The target was a bacterial nuclear transport factor 2 family protein.

Target sequence: MTANTGDFSSIDAIIAAVYDGISGPPGRKRDWEWERSLFYPGARLIPTSKPGKSGDLAPQMLDLDGFIARVEPYFAENGFYEKEVARRVEQFGQIAHVWSTYESRHNPDDPEPFMRGINSIQLFNDGRRWWIVSIYWQQESDVDPISEKYLPTAR

Starting binder: GVDLDDLTEEELRAIFRIYREFYDEYQDYLRRAYREMNRAALRGGNRREAYRRYRRAFDREARRFLRRRFPDASDDDIDDRLDLLNYTFTLFP

A model of the two together, with the target as the first chain:
Amino acid sequence: MTANTGDFSSIDAIIAAVYDGISGPPGRKRDWEWERSLFYPGARLIPTSKPGKSGDLAPQMLDLDGFIARVEPYFAENGFYEKEVARRVEQFGQIAHVWSTYESRHNPDDPEPFMRGINSIQLFNDGRRWWIVSIYWQQESDVDPISEKYLPTAR
Amino acid sequence: GVDLDDLTEEELRAIFRIYREFYDEYQDYLRRAYREMNRAALRGGNRREAYRRYRRAFDREARRFLRRRFPDASDDDIDDRLDLLNYTFTLFP
């Protein structure tokens, strides 16, 4: 395991890192060893939308390798940039839950995203840093539009 | 529909290459449609219906693109290809 040289003593830092780790221009290889170092051993990435199937949602319990296999072919052909636009946090002792609203763009300067959703992120602090234990998410849809309370304040 | 978990890496890349061709051609239109969806929702409109209008606009333009790209394709083949383009909305945290 390659030691992660980033400072992840804050929730801000590890959340920023996970979004930055999947962002890049078309064809840019992501640093999956860096990305892997954000996740606690055994962590899960859990989409609820099933690719190519009917509209019924169900969680899919992926590990990081399973997630990489799904997204790496997309990143080879497309630009993808994701950022957090709103957050709610609950913290107690060494655990935290972050309810993170994200926006996805094909180019970093696009004035509008092409997609947005909610990441439910479970974090653990081992006394030295925060670790991602799971990311569980749903993208916005016509059935489930994102509530205004989870969107950024209007400017 | 196609189960994309059964596709090879190369087949997946081909699908996402077609998606990029579509997006590159239609991005200004799609961006405006997304903005109008948000404006309609903020003006007290039905957010669910506003999002549905955006998705119908995406599907309509994607279908036009696919008919130009694959002029000999049957209606069923175009429907399958549209499902594949919509796959991009299911992948990301």
């Amino acid at each position: 395991m390659t030691a992660n040289t980033g400072d992840f003593s804050s929730i801000d830092a590890i959340i920023a890192a996970v979004y930055d780790g999947i962002s890049g221009p078309p064809g840019r290889k992501r640093d999956w060893e860096w990305e892997r170092s954000l996740f606690y051993p055994g962590a899960r990435l859990i989409p609820t939308s099933k690719p190519g199937k009917s509209g019924d949602l169900a969680p899919q319990m992926l590990d990081l390798d399973g997630f990489i296999a799904r997204v790496e072919p997309y990143f080879a052909e497309n630009g993808f940039y994701e950022k957090e636009v709103a957050r709610r946090v609950e913290q107690f002792g060494q655990i935290a839950h972050v309810w993170s609203t994200y926006e996805s763009r094909h180019n970093p300067d696009d004035p509008e995203p092409f997609m947005r959703g909610i990441n439910s992120i479970q974090l653990f602090n081992d006394g030295r840093r925060w670790w991602i234990v799971s990311i569980y998410w749903q993208q916005e849809s016509d059935v489930d539009p994102i509530s205004e309370k989870y969107l950024p304040t209007a400017r | 529909g196609v189960d994309l978990d059964d596709l090879t890496e190369e087949e997946l890349r081909a699908i996402f290459r077609i998606y990029r061709e579509f997006y590159d051609e239609y991005q200004d239109y799609l961006r405006r449609a997304y903005r109008e969806m948000n404006r309609a929702a903020l003006r007290g409109g039905n957010r669910r219906e506003a999002y549905r209008r955006y998705r119908r606009a995406f599907d309509r333009e994607a279908r036009r693109f696919l008919r130009r790209r694959f002029p000999d394709a049957s209606d069923d083949d175009i429907d399958d290809r549209l499902d594949l383009l919509n796959y991009t909305f299911t992948l990301f945290p």

All structures and binding effects described here were predicted by computation, not measured.

## Candidate 1: Y34R

Y34R, in the binder's first helix, weakened predicted binding. The tyrosine had rested against target P113 and hydrogen-bonded to target R116, whereas arginine lay against target F114 and bonded to its backbone. A positive side chain was probably a poor neighbor for R116. The starting binder remained the working design.

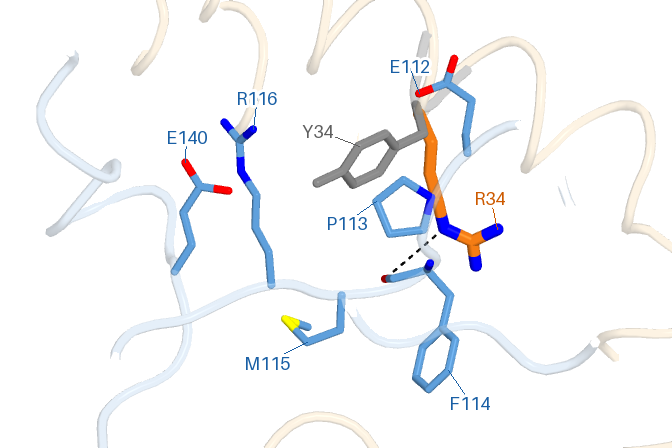
Y34R near target P113, F114 and R116, with the old side chain in gray, the new one in orange and target residues in blue. Here and below, any dashes link polar atoms that lie close in one sampled model; the discussion ignores those that don't recur across predictions.

## Candidate 2: R55Q/F89L

R55Q/F89L improved predicted binding and became the working design. Position 55, in helix 2, made no lasting target contact with either residue. In helix 3, F89 had touched target M115 and formed a backbone hydrogen bond with Q139; leucine lost that bond but nestled against both F114 and M115. Binder R31 also gained a salt bridge to target D110. Leucine may have fitted the nonpolar patch better, but neither mutation was tested alone.

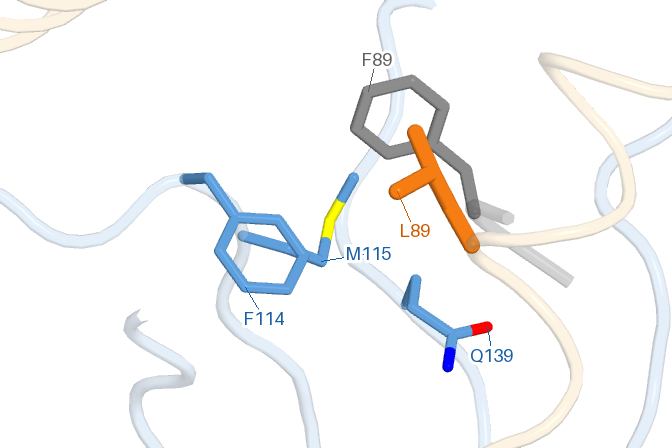
F89L beside target F114, M115 and Q139.

## Candidate 3: R31N

With R31N, predicted binding was essentially unchanged, and the mutation was not kept. This helix 1 position exchanged its salt bridge to target D110 for contact with P111, suggesting that the bridge was dispensable.

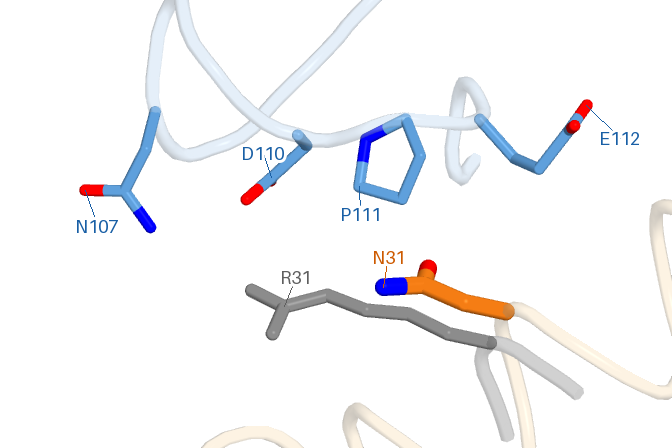
R31N near target D110, P111 and E112.

## Candidate 4: L89M

L89M scored about level with the working design in the model. Methionine covered target F114 and M115 as leucine had, so the patch seemed to accept either aliphatic side chain. Leucine stayed.

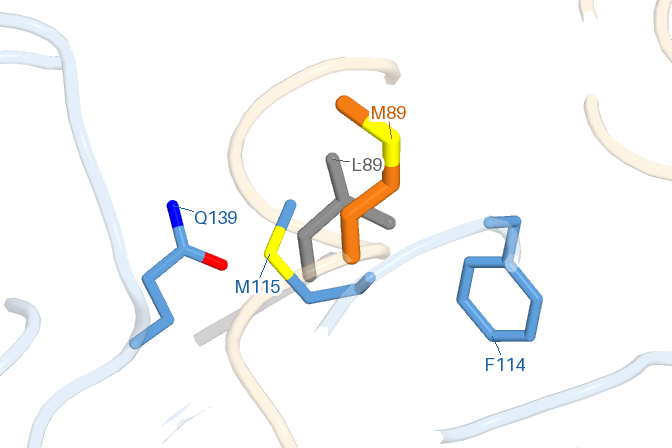
L89M beside target F114 and M115.

## Candidate 5: R17Q

R17Q was predicted to weaken binding and was dropped. Glutamine in helix 1 still touched target E77 but, being neutral, could not keep arginine's salt bridge, which likely explained the loss.

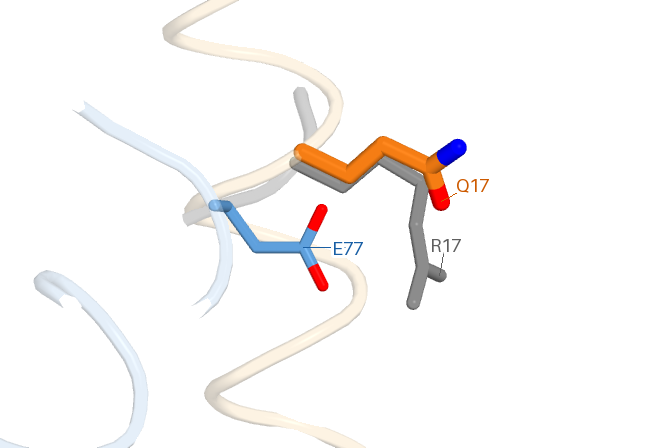
R17Q beside target E77.

## Candidate 6: D83T

D83T reduced predicted binding and was set aside. Neither residue at this helix 3 position touched the target consistently, so the contacts offered no explanation.

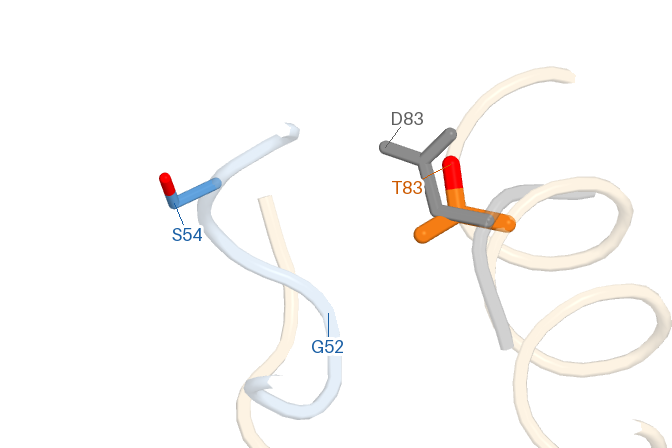
D83T with target G52 and S54.

## Candidate 7: P93E

P93E made the binder far less likely to bind, by the model, and was discarded. The C-terminal proline had sat against target I22, F67 and W137; with glutamate, the binder could not be placed reliably. Putting a charged side chain among these hydrophobic residues, and losing proline's rigidity, probably disrupted an anchor.

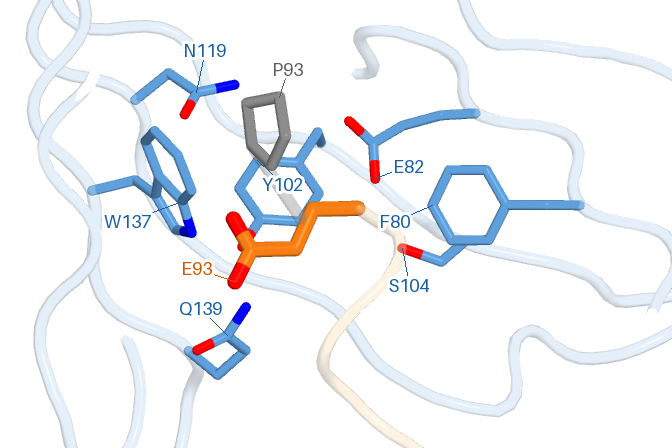
P93E, laid onto the earlier design's pose, near target Y102, N119 and W137.

## Candidate 8: R17N

Predicted binding was much weaker with R17N, so arginine stayed. Asparagine made a hydrogen bond to target E77 in place of the salt bridge, while binder R13 lost contact with target A76, and binder T88 with target Y74. As with glutamine, a neutral amide seemed an inadequate partner for E77, and the shorter one fared worse.

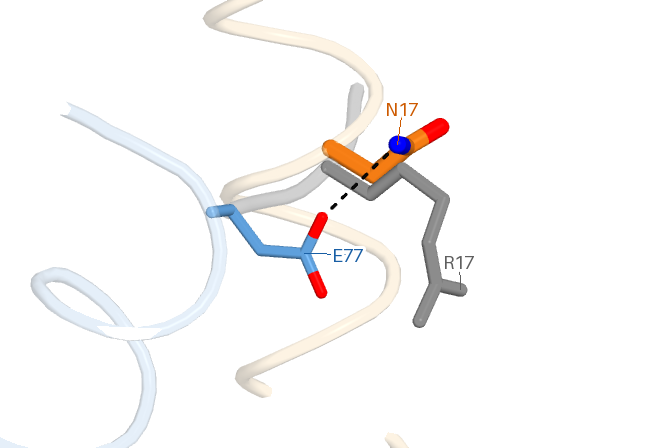
R17N beside target E77.

## Candidate 9: R48E

R48E scored far below the working design in the model and was rejected. From helix 2, arginine had hydrogen-bonded to the backbone of target D142 and V143; glutamate merely touched P145. A carboxylate cannot donate hydrogen bonds to backbone carbonyls, and this acidic loop probably repelled it as well.

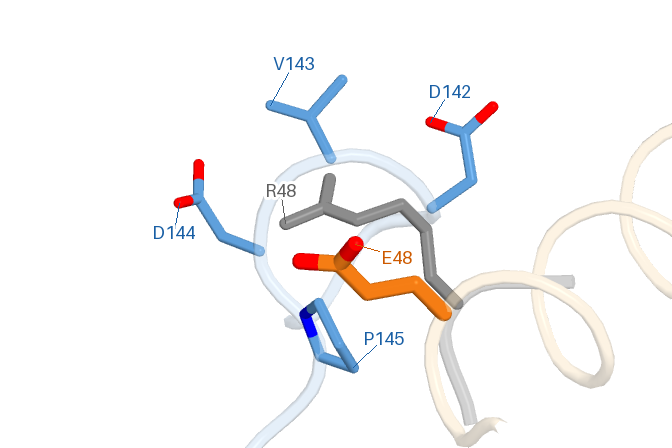
R48E beside target D142, V143, D144 and P145.

## Candidate 10: R52E/L89Q

R52E/L89Q greatly reduced predicted binding and was not carried forward. In helix 2, R52 had only grazed target D142, and glutamate now brought a like charge against it. Glutamine at binder position 89 kept target M115 and regained the backbone bond to Q139, but lost F114. Charge repulsion, poorer nonpolar packing or both could have been responsible.

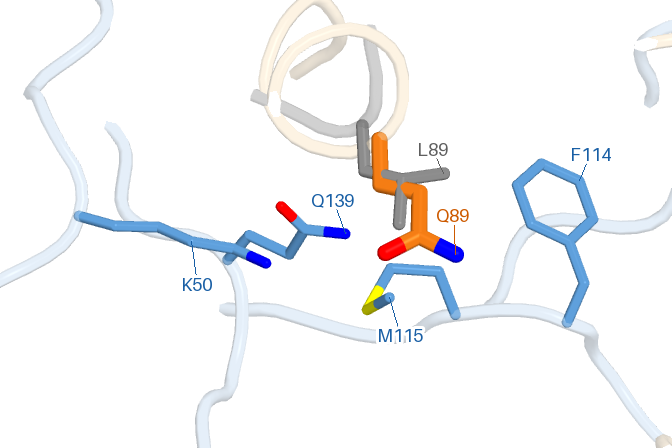
L89Q near target F114, M115 and Q139.

## Candidate 11: R31Q

R31Q was predicted to strengthen binding and joined the working design. Glutamine gave up the salt bridge to target D110 but lay against E112 and hydrogen-bonded to its backbone. Binder Q27 now bonded to D110 and binder Y34 touched E112, although binder Y19 lost target N78 and H106, and binder R35 lost its salt bridge to E112. Glutamine apparently had the length to make a backbone bond that asparagine had missed.

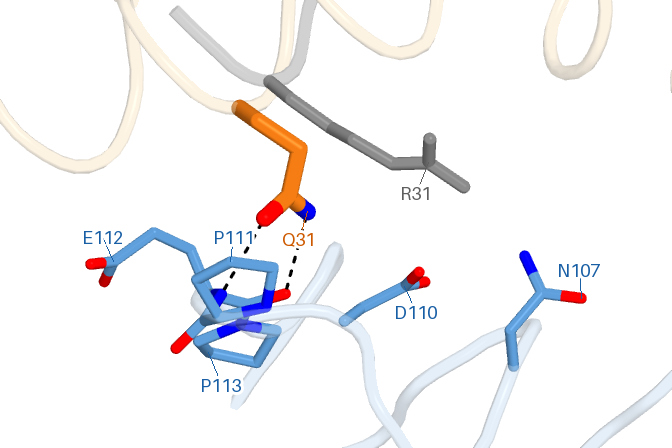
R31Q beside target D110, P111 and E112.

## Candidate 12: Q27K/F92E

Predicted binding was weaker for Q27K/F92E, and the pair was dropped. Lysine in helix 1 turned the hydrogen bond with target D110 into a salt bridge. In the C-terminal loop, F92 had packed among target V71, Y74, F75 and F80. Glutamate kept F80 and bonded to Y102, but lost the rest of that cluster and approached the negative E82. This seemed the likelier source of harm, though the mutations were not separated.

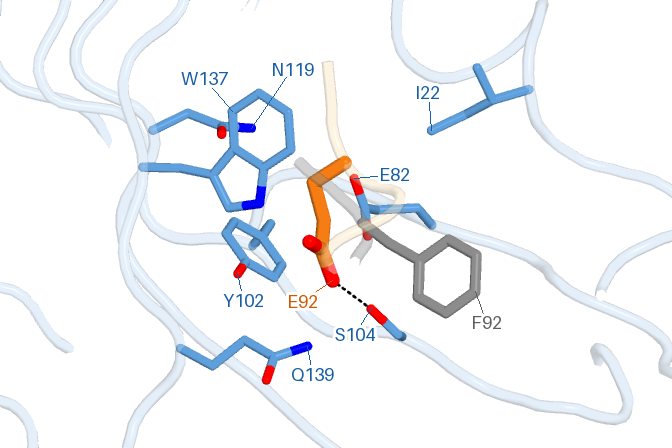
F92E near target E82, Y102 and W137.

## Candidate 13: Y19Q/Y51F

Y19Q/Y51F left predicted binding about the same and was not adopted. In helix 1, Y19 had no persistent target contact in the working design, whereas glutamine hydrogen-bonded to target Y74 and H106. In helix 2, phenylalanine lay along target E140, S141 and D142 just as tyrosine had. Unless the mutations offset each other, the new bonds added little and the hydroxyl of Y51 was expendable.

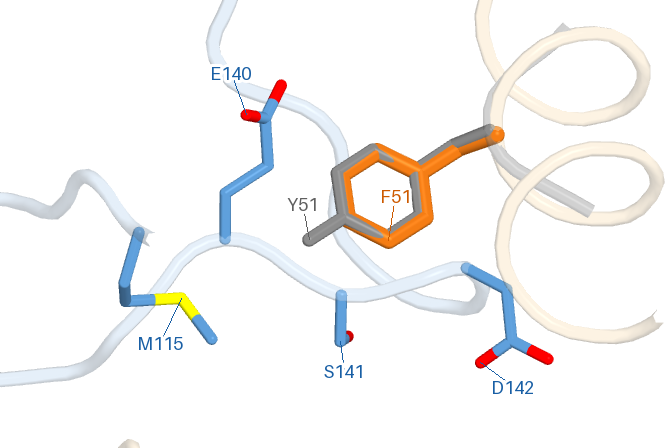
Y51F along target E140, S141 and D142.

## Candidate 14: L85F

L85F made no appreciable difference to predicted binding, and leucine was retained. Neither side chain at this helix 3 position engaged the target, so the larger ring had no evident partner.

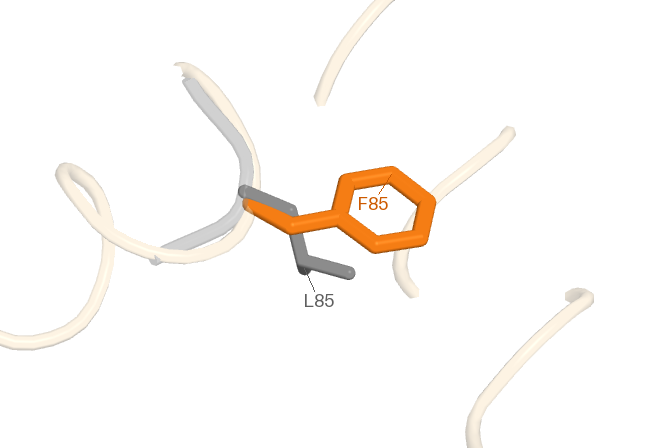
L85F, with no target residue close enough to be drawn.

## Candidate 15: R17I/Y87D

R17I/Y87D was predicted to weaken binding sharply and was abandoned. Isoleucine touched target E77 without a salt bridge. In helix 3, Y87 had leaned on target K50 and P51, and the small, charged aspartate held neither. Binder Q31 also lost its grip on target E112. The result agreed with the earlier losses at position 17, but the share due to Y87D was unknown.

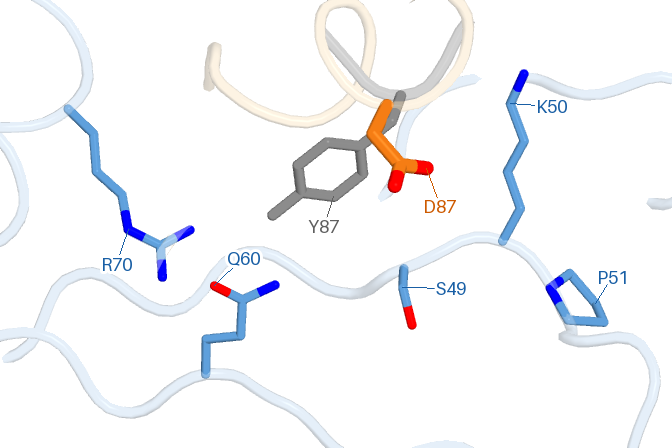
Y87D near target K50 and P51.

## Candidate 16: Q31R/L89F

Q31R/L89F, which restored two starting residues, scored below the working design in the model and was not kept. Arginine touched target P111 and E112 without the backbone bond, and binder Q27 lost its bond to target D110. Phenylalanine contacted target F114, M115 and Q139. The decline was consistent with the earlier gain from R31Q alone, leaving the effect of L89F unresolved.

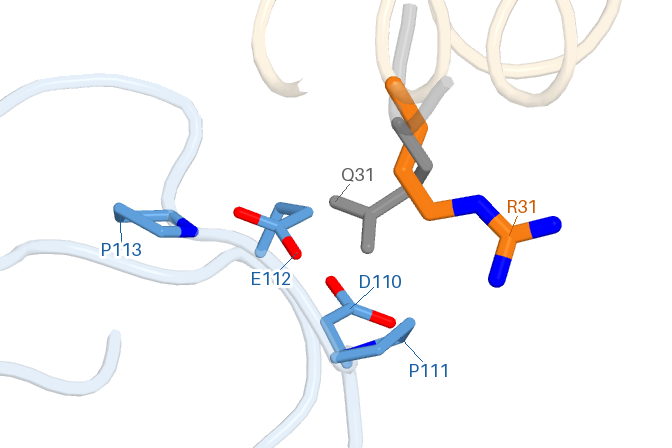
Q31R beside target D110, P111 and E112.

## What the predictions favored

The best design was candidate 11, carrying R31Q/R55Q/F89L. Its predicted binding was much stronger than that of the starting binder, and its interface was modelled with confidence.

Final binder: GVDLDDLTEEELRAIFRIYREFYDEYQDYLQRAYREMNRAALRGGNRREAYRRYQRAFDREARRFLRRRFPDASDDDIDDRLDLLNYTLTLFP

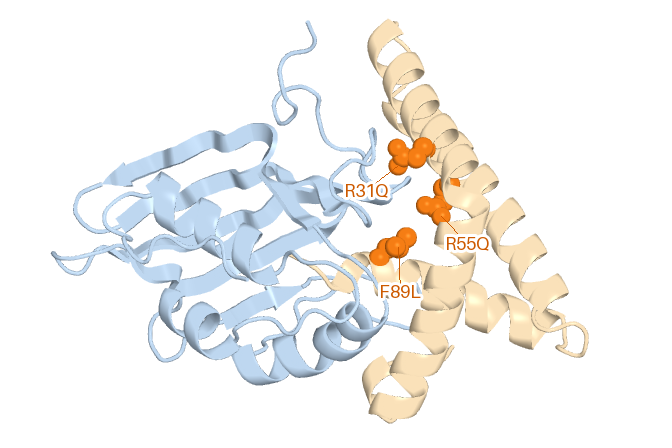
The final complex, with the target in pale blue, the binder in pale orange and the side chains that differ from the start as orange spheres.

The predictions favored a nonpolar C-terminal anchor: binder P93 against target I22, F67 and W137, and binder F92 in the largely aromatic cluster around target Y74 and F80. Leucine or methionine at binder position 89 suited target F114 and M115, and binder Y87 covered target P51, although its importance was not isolated.

Along helix 1, the model preferred a positive charge at position 17 for target E77, glutamine at 31 for the backbone of target E112, and tyrosine at 34 beside target P113 and R116. In helix 2, it favored arginine at 48 facing the acidic loop around target D142, and tolerated either aromatic ring tried at 51.

The clearest things to avoid, by these predictions, were glutamate at binder positions 48 and 93, neutral residues at 17 and arginine at 34. Acidic residues at 52, 87 and 92 were also suspect, though each was tried only alongside another mutation.